User: Which surface of endoribonuclease YbeY, from the Patescibacteria group, does this 67-residue minibinder cover?

Target: MSIRLEINNATKEKIDAKILKTAAKVFGKKMKINKQTVSVAFVDQAKIKKLNQQYRGLNRVTDVLSFADSGQSLGELIICYPQIKRQAKQMRQAIQTELVFIFIHGLLHLVGYDDATDKGRKEMTGLGKKLSNQILITN

Starting binder: MLTKERFEKLMNFAIKNPENRRGLFNQLKKVSPEEGKKFFLESIEKAPPEERKVMIKIYEEYLKELQ

Predicted starting complex, target first:
Amino acid sequence: MSIRLEINNATKEKIDAKILKTAAKVFGKKMKINKQTVSVAFVDQAKIKKLNQQYRGLNRVTDVLSFADSGQSLGELIICYPQIKRQAKQMRQAIQTELVFIFIHGLLHLVGYDDATDKGRKEMTGLGKKLSNQILITN
Amino acid sequence: MLTKERFEKLMNFAIKNPENRRGLFNQLKKVSPEEGKKFFLESIEKAPPEERKVMIKIYEEYLKELQ
């Protein structure tokens, strides 16, 4: 019972992403989602800025872009690892903690959650923190 | 944009776990109430009998969100 995760690192950095397989397993078990694939691509700031402009019309770096799918693929998450590192430093927390949180946030988008309203943001953040804590405790 | 295929996927998730109902409802807010009701009624009509009770409960919850 799990979400199959495919990870591609398109940056020159070494990225320890092993915790994301655990995160996908915990998320899939909690949400009772299985037999779905999620593709994760790590990209640099220049690449994600270009994608953000192309798909959202925003000419700026972001931490994650989510592209939902309808078949046996739940979708794709494109993560800007340099931005994750910056956010972790700003919040004085481990990079792995921030990576897990942003990944879970992306998964919630793939299953339809939306943070465009205050209510939606609170719901998404609350569930995201709960799942992230569970994942970090088991590692 | 919410398609019939994406609605069906999110509905299947919502049937299995109430936590997934929020994602379904978030996407339904992006279409008219008329279209949202149509998605539900067509899906319920096609559903196996064992799923219909929970699908009707989800639909009733959606209707309350429209109020």

Model: Its first two helices cover a hydrophobic patch formed by the target's Met31, Ile33, Leu74 and Val111. They also reach the target's loop around Ser70, its loop from Gly112 to Asp114, and Glu123 on a nearby helix. All structures and outcomes here are computed, and none is measured. Each step makes swaps in the template, the best binder so far.

User: Binder Arg6 grazes the target around Ser70 and Leu110, Glu19 contacts target Met31 and Tyr113, and Leu24 brushes target Val111. What happens to affinity with R6Q, E19D and L24E?

Model: Predicted affinity falls sharply, and no reliable pose emerges. Putting a charge in place of leucine may disturb the binder's own packing, but the three effects can't be separated.

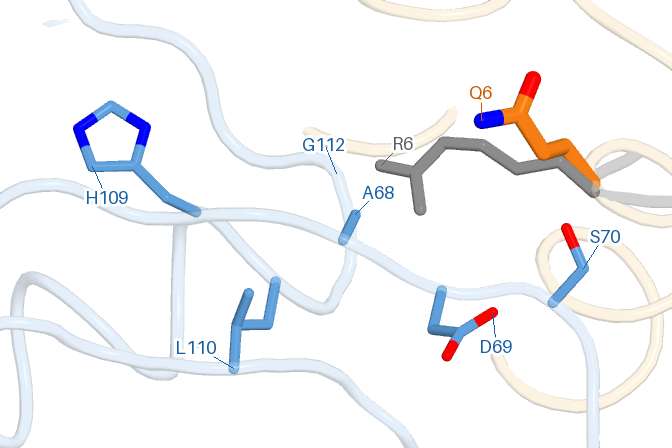
R6Q is overlaid on the earlier pose, with the old side chain gray, the new one orange, and target residues including Ser70 and Leu110 blue. Here and below, any dashes link polar atoms that lie close in one sampled model; the discussion ignores those that don't recur across predictions.

User: Binder Glu5 skims target Ser70, and Gly23 lies lightly against target Val111 to Tyr113. Do E5L, R6I and G23K favour binding or disfavour it?

Model: They strongly disfavour it in the model, leaving no dependable pose. Lysine may need room that glycine doesn't, though either other swap could contribute.

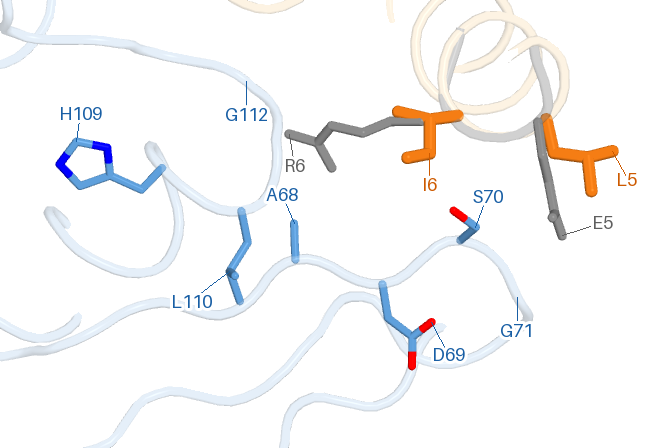
R6I and E5L are overlaid on the earlier pose near target Ser70 and Leu110.

User: Binder Asn20 rests on target Met31 and hydrogen-bonds to its backbone. Does N20E alone improve affinity?

Model: No, predicted affinity drops steeply, and the pose becomes uncertain. A carboxylate is probably costly to bury beside the hydrophobic patch, and it can't donate a hydrogen bond as asparagine does.

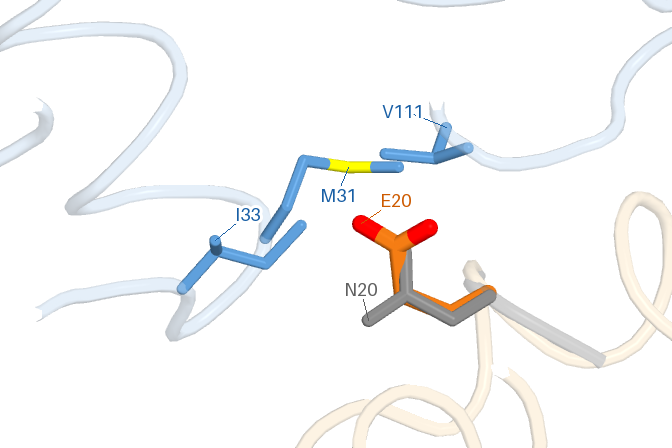
N20E is overlaid on the earlier pose beside target Met31, Ile33 and Val111.

User: Which way does binding move with E19Q, N20L and G23L, where the old residues meet target Met31 and Val111 to Tyr113?

Model: Far downward, by prediction, with no trustworthy pose. Crowding at binder position 23 is one possible cause, but no swap is isolated.

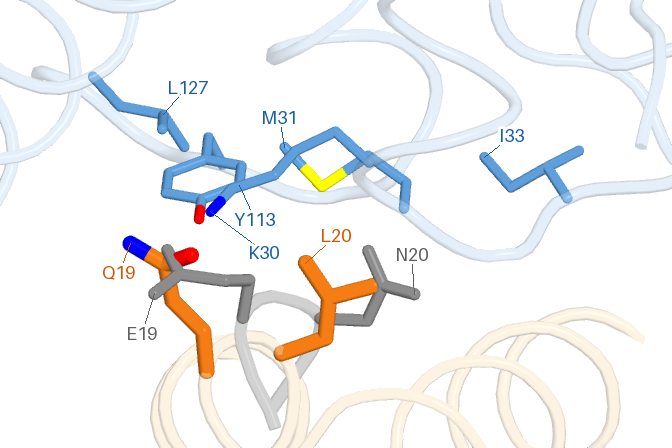
E19Q and N20L appear with target Met31, Ile33 and Tyr113.

User: Binder Lys9 leans on target Ser70 and hydrogen-bonds to target Gln36 and the backbone of Asp69, Ser70, Gly71 and Ser73. Is K9Q a stronger binder?

Model: Yes, it is predicted to be much stronger, and it becomes the template. Gln9 still rests on Ser70 and bonds to Gln36, Gly71 and Ser73. A neutral amide may satisfy this loop without the cost of stripping water from a charge. Elsewhere, binder Arg22 no longer sits close to the like-charged target Lys119.

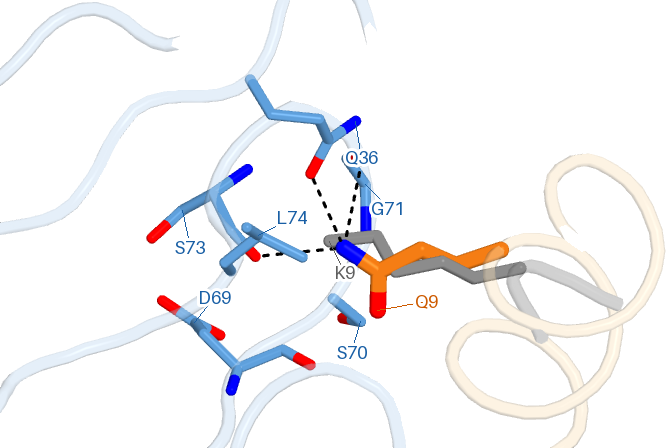
K9Q appears with target Gln36, Ser70, Gly71 and Ser73.

User: Binder Lys16 just reaches target Lys32. How does K16I rank against the new template?

Model: Below it in predicted binding. Ile16 settles against Lys32 and binder Asn17 gains a bond to target Met31's backbone, while binder Glu19 loses its Met31 contact. These mixed changes don't clearly explain the decline.

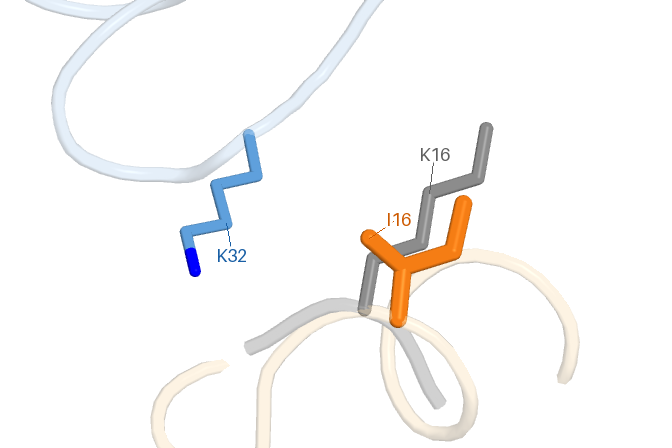
K16I appears beside target Lys32.

User: Binder Ile15 has no lasting target contact, Asn20 bonds to target Met31, and Asn26 rests on target Asp114. What happens to affinity with I15M, N20L and N26Y?

Model: Predicted affinity rises, and all three swaps join the template. Leu20 nestles against target Met31, Ile33 and Val111. Tyr26 lies against target Tyr113, Asp114 and Gly120 and hydrogen-bonds to Glu123. Binder Asn17 shifts its bond from target Lys30 to Met31. Covering more hydrophobic surface plausibly helps, though the credit belongs to the set. Evidently N20L is tolerated with these partners, despite its earlier showing.

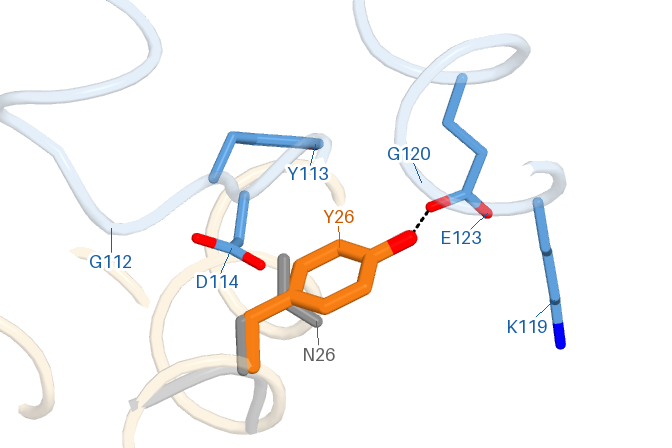
N26Y appears with target Tyr113, Asp114, Gly120 and Glu123.

User: Binder Lys16 still only grazes target Lys32. Does K16Q favour binding or disfavour it?

Model: Neither, the prediction suggests, so the template stays. Gln16 makes the same glancing contact, which suggests the lysine's charge matters little.

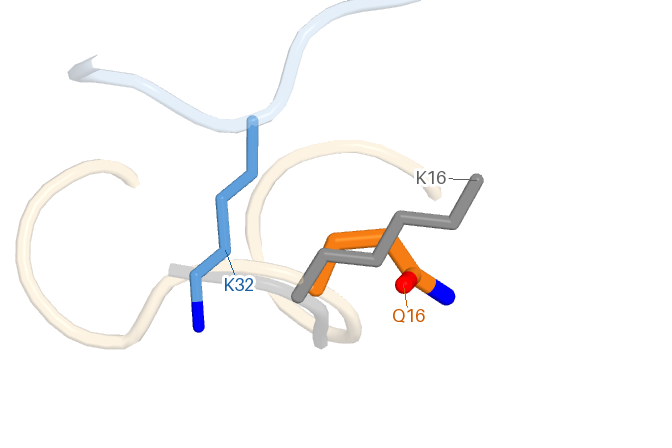
K16Q appears beside target Lys32.

User: Binder Arg6 now bonds to target Leu110's backbone, Asn17 to target Met31's, and Tyr26 to target Glu123. Do R6F, N17P and Y26Q improve affinity?

Model: No, computed affinity drops heavily, without a credible pose. Neither phenylalanine nor proline can donate those side-chain hydrogen bonds, and proline may also reshape the binder's loop.

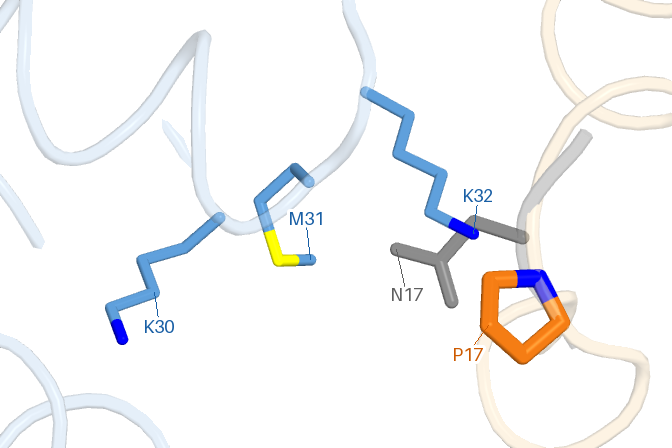
N17P is overlaid on the earlier pose near target Lys30, Met31 and Lys32.

User: Binder Arg22 touches target Tyr113 and forms a salt bridge with Glu123, again near Lys119. Which way does binding move when R22H comes with R6N and G23T, which face target Leu110 to Tyr113?

Model: Sharply downward in the model, and the binder has no settled placement. Asparagine may be too short to replace Arg6, and branched threonine may crowd the target's loop.

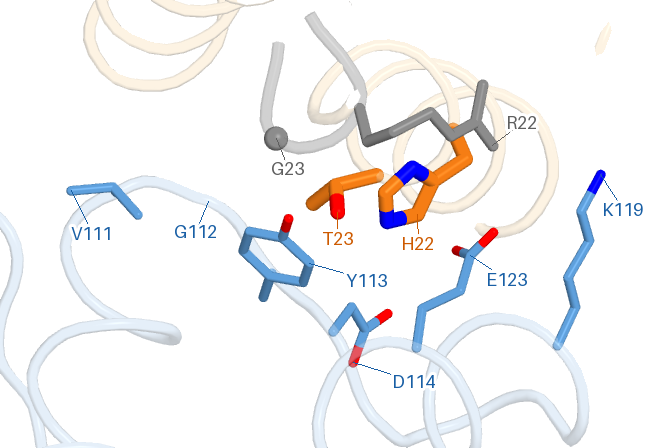
R22H and G23T appear with target Gly112, Tyr113 and Glu123.

User: Binder Arg22 and Tyr26 both engage target Tyr113 and Glu123, while Gln27 bonds to target Gly112's backbone. Do R22P, Y26G and Q27E make a stronger binder?

Model: No, a much weaker one is predicted. Pro22 still touches Tyr113, but Gly26 only skims Gly112, and Glu27 meets it without a hydrogen bond. Losing both links to Glu123 probably hurts, and proline and glycine may destabilise the helix.

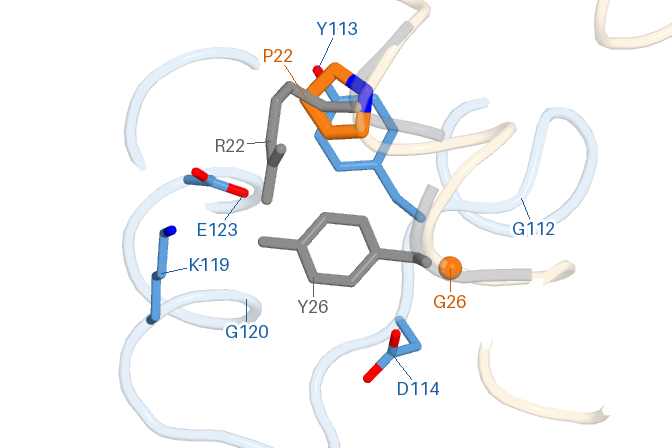
Y26G and R22P appear with target Tyr113, Asp114 and Glu123.

User: Binder Gln9 holds the target's Ser70 loop, Leu20 covers the hydrophobic patch, and Gly23 brushes target Gly112. Where do Q9L, L20Y and G23M rank?

Model: Far below the template in predicted binding, with no reliable pose. Leucine can't make glutamine's side-chain bonds, and the two enlarged residues may not fit.

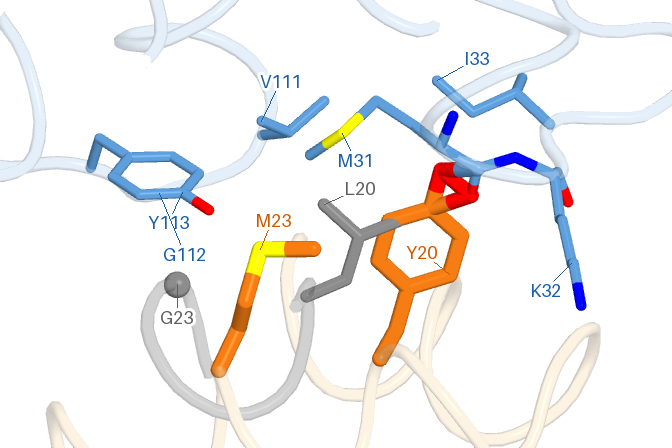
L20Y and G23M appear with target Met31, Ile33, Val111 and Gly112.

User: Binder Phe13 sits against target Ile33, Gln36, Leu74 and Val111, whereas Glu5 and Gly23 touch the target only lightly. What happens to affinity with E5N, F13P and G23S?

Model: Modelled affinity falls greatly, and the pose is unresolved. Proline removes the aromatic ring and probably distorts the first helix, so even small serine can't be judged separately.

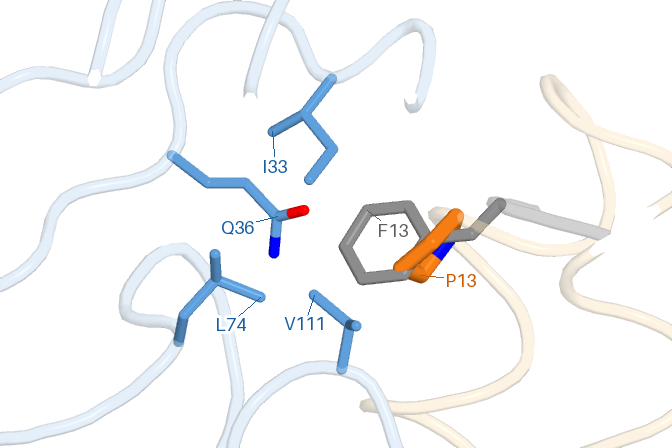
F13P appears with target Ile33, Gln36, Leu74 and Val111.

User: Do Q9K, F13H and Y26L favour binding? The old residues hold the target's Ser70 loop, hydrophobic patch and Tyr113 region, respectively.

Model: They strongly disfavour it, by prediction, and the pose shifts. Lys9 bonds to target Ala68's backbone, His13 bonds to target Gln36 and Asp69's backbone, and Leu26 keeps only target Tyr113. His13 lacks phenylalanine's contacts with Ile33 and Val111, so the new polar bonds seem a poor trade for lost packing.

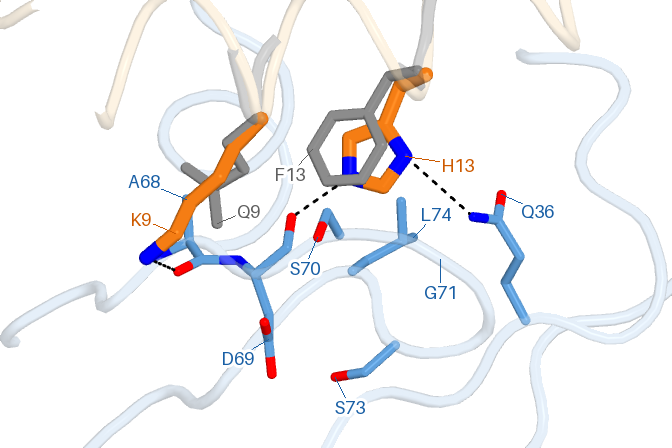
F13H and Q9K appear near target Gln36, Ala68 and Asp69, with the old binder overlaid on the new pose.

User: Binder Glu19 bonds through its backbone to target Tyr113, and Arg22 and Tyr26 reach target Glu123. Do E19L, R22P and Y26Q improve affinity?

Model: No, predicted affinity drops. Leu19 keeps the backbone bond and touches target Met31, while Gln26 bonds to target Glu123 and Asp114's backbone. Pro22 loses the salt bridge. Glutamine's contacts may help explain why this loss is milder than in the earlier R22P step.

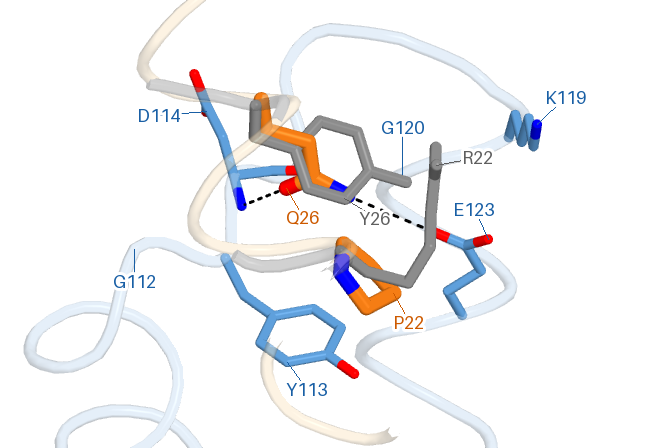
Y26Q and R22P appear with target Tyr113, Asp114 and Glu123.

User: Binder Glu5 and Lys16 graze target Ser70 and Lys32, and Glu19 has that backbone bond. Which way does binding move with E5L, K16S and E19K?

Model: Neither way appreciably in the model, so the template stands. Leu5 and Ser16 remain peripheral, and Lys19 keeps the bond to target Tyr113, presumably because it needs no particular side chain.

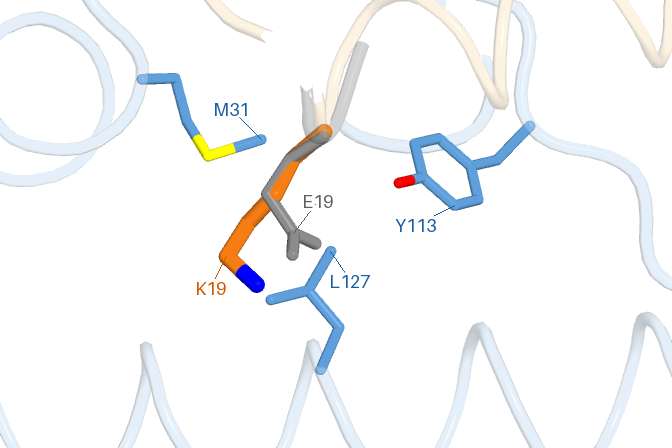
E19K appears with target Met31, Tyr113 and Leu127.

User: Binder Phe13 covers the hydrophobic patch, while Asn17 and Gln27 bond to the target backbone at Met31 and Gly112. Do F13H, N17W and Q27N make a stronger binder?

Model: No, it is expected to be far weaker, with no dependable pose. Histidine may be too polar, tryptophan too bulky, or asparagine too short.

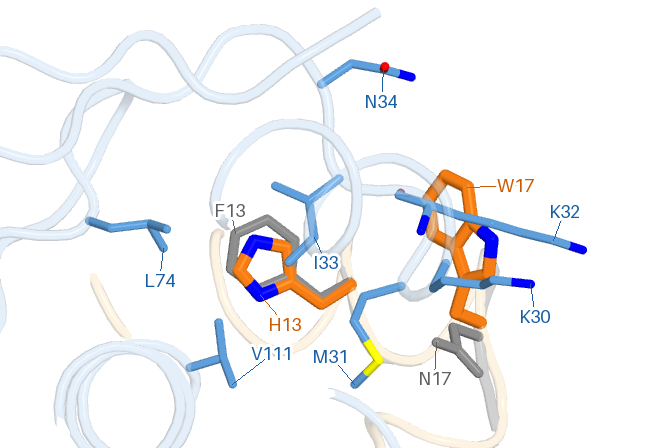
F13H and N17W are overlaid on the earlier pose near target Met31, Ile33 and Leu74.

User: Binder Phe13 and Leu20 share target Ile33 and Val111, and Arg22 pairs with target Glu123. Where do F13Y, L20M and R22N rank?

Model: Far below the template in computed binding, and the placement is uncertain. The patch may be sensitive even to an added hydroxyl or a different shape, though the swap at binder position 22 could also matter.

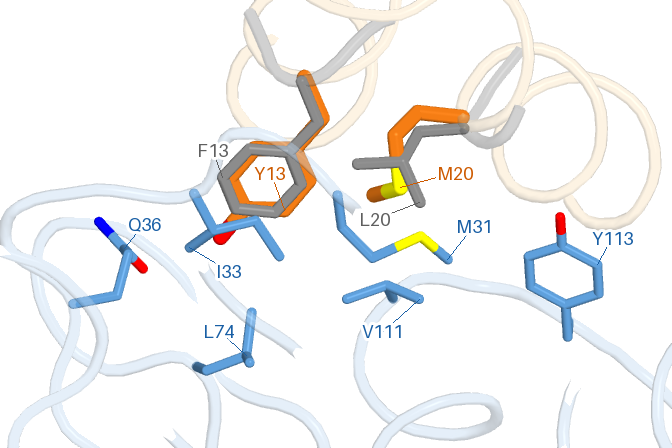
F13Y and L20M appear with target Met31, Ile33, Leu74 and Val111.

User: Binder Arg22 lies among target Tyr113, Lys119 and Glu123, while Glu51 and Lys57, on the binder's fourth helix, make no lasting target contact. What happens to affinity with R22K, E51K and K57E?

Model: Predicted affinity rises, and all three enter the template. Lys22 keeps the Tyr113 contact but loses both the salt bridge and the close approach to Lys119. Binder Glu19 gains a side-chain bond to Tyr113. Reduced repulsion may outweigh the lost bridge, although the distant swaps could also contribute.

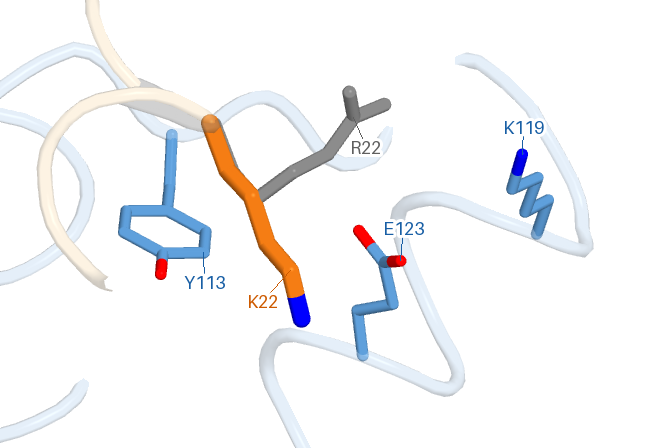
R22K appears with target Tyr113, Lys119 and Glu123.

User: Which design is best overall?

Model: The one carrying K9Q, I15M, N20L, R22K, N26Y, E51K and K57E. It is predicted to bind far better than the starting design, with a confidently modelled interface that includes a salt bridge from binder Lys30 to target Asp114.

Final binder: MLTKERFEQLMNFAMKNPELRKGLFYQLKKVSPEEGKKFFLESIEKAPPEKRKVMIEIYEEYLKELQ

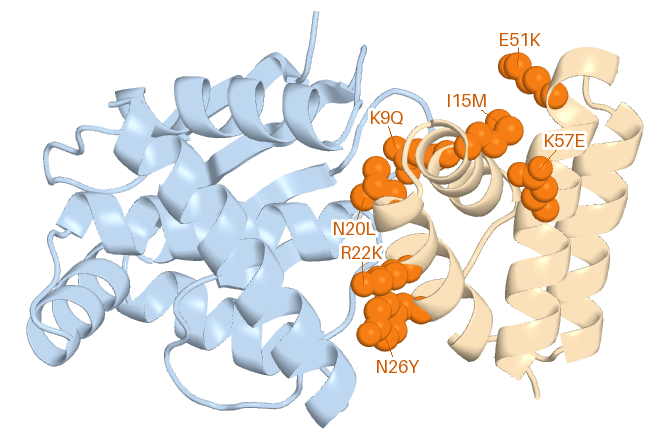
The whole final complex shows the target pale blue, the binder pale orange, and side chains that differ from the start as orange spheres.

User: What does this target want from a binder?

Model: The predictions favour a nonpolar centre, with binder Phe13 and Leu20 on the hydrophobic patch and Leu10 against target Val111. Around it they favour hydrogen-bond donors facing the target's backbone: binder Arg6, Asn17, Gln27 and especially neutral Gln9, the only gain traced to a single swap. Near target Tyr113 and Glu123, the favoured combination has tyrosine at binder position 26 and lysine at 22. Binder positions 5 and 19 look more permissive, as does 16, apart from isoleucine.

The predictions argue against glutamate at binder position 20, proline in the interface helices, polar replacements for Phe13, and replacing Arg6 or Gly23. Only the first of these rests on a lone swap, so the others are inferences from combined changes.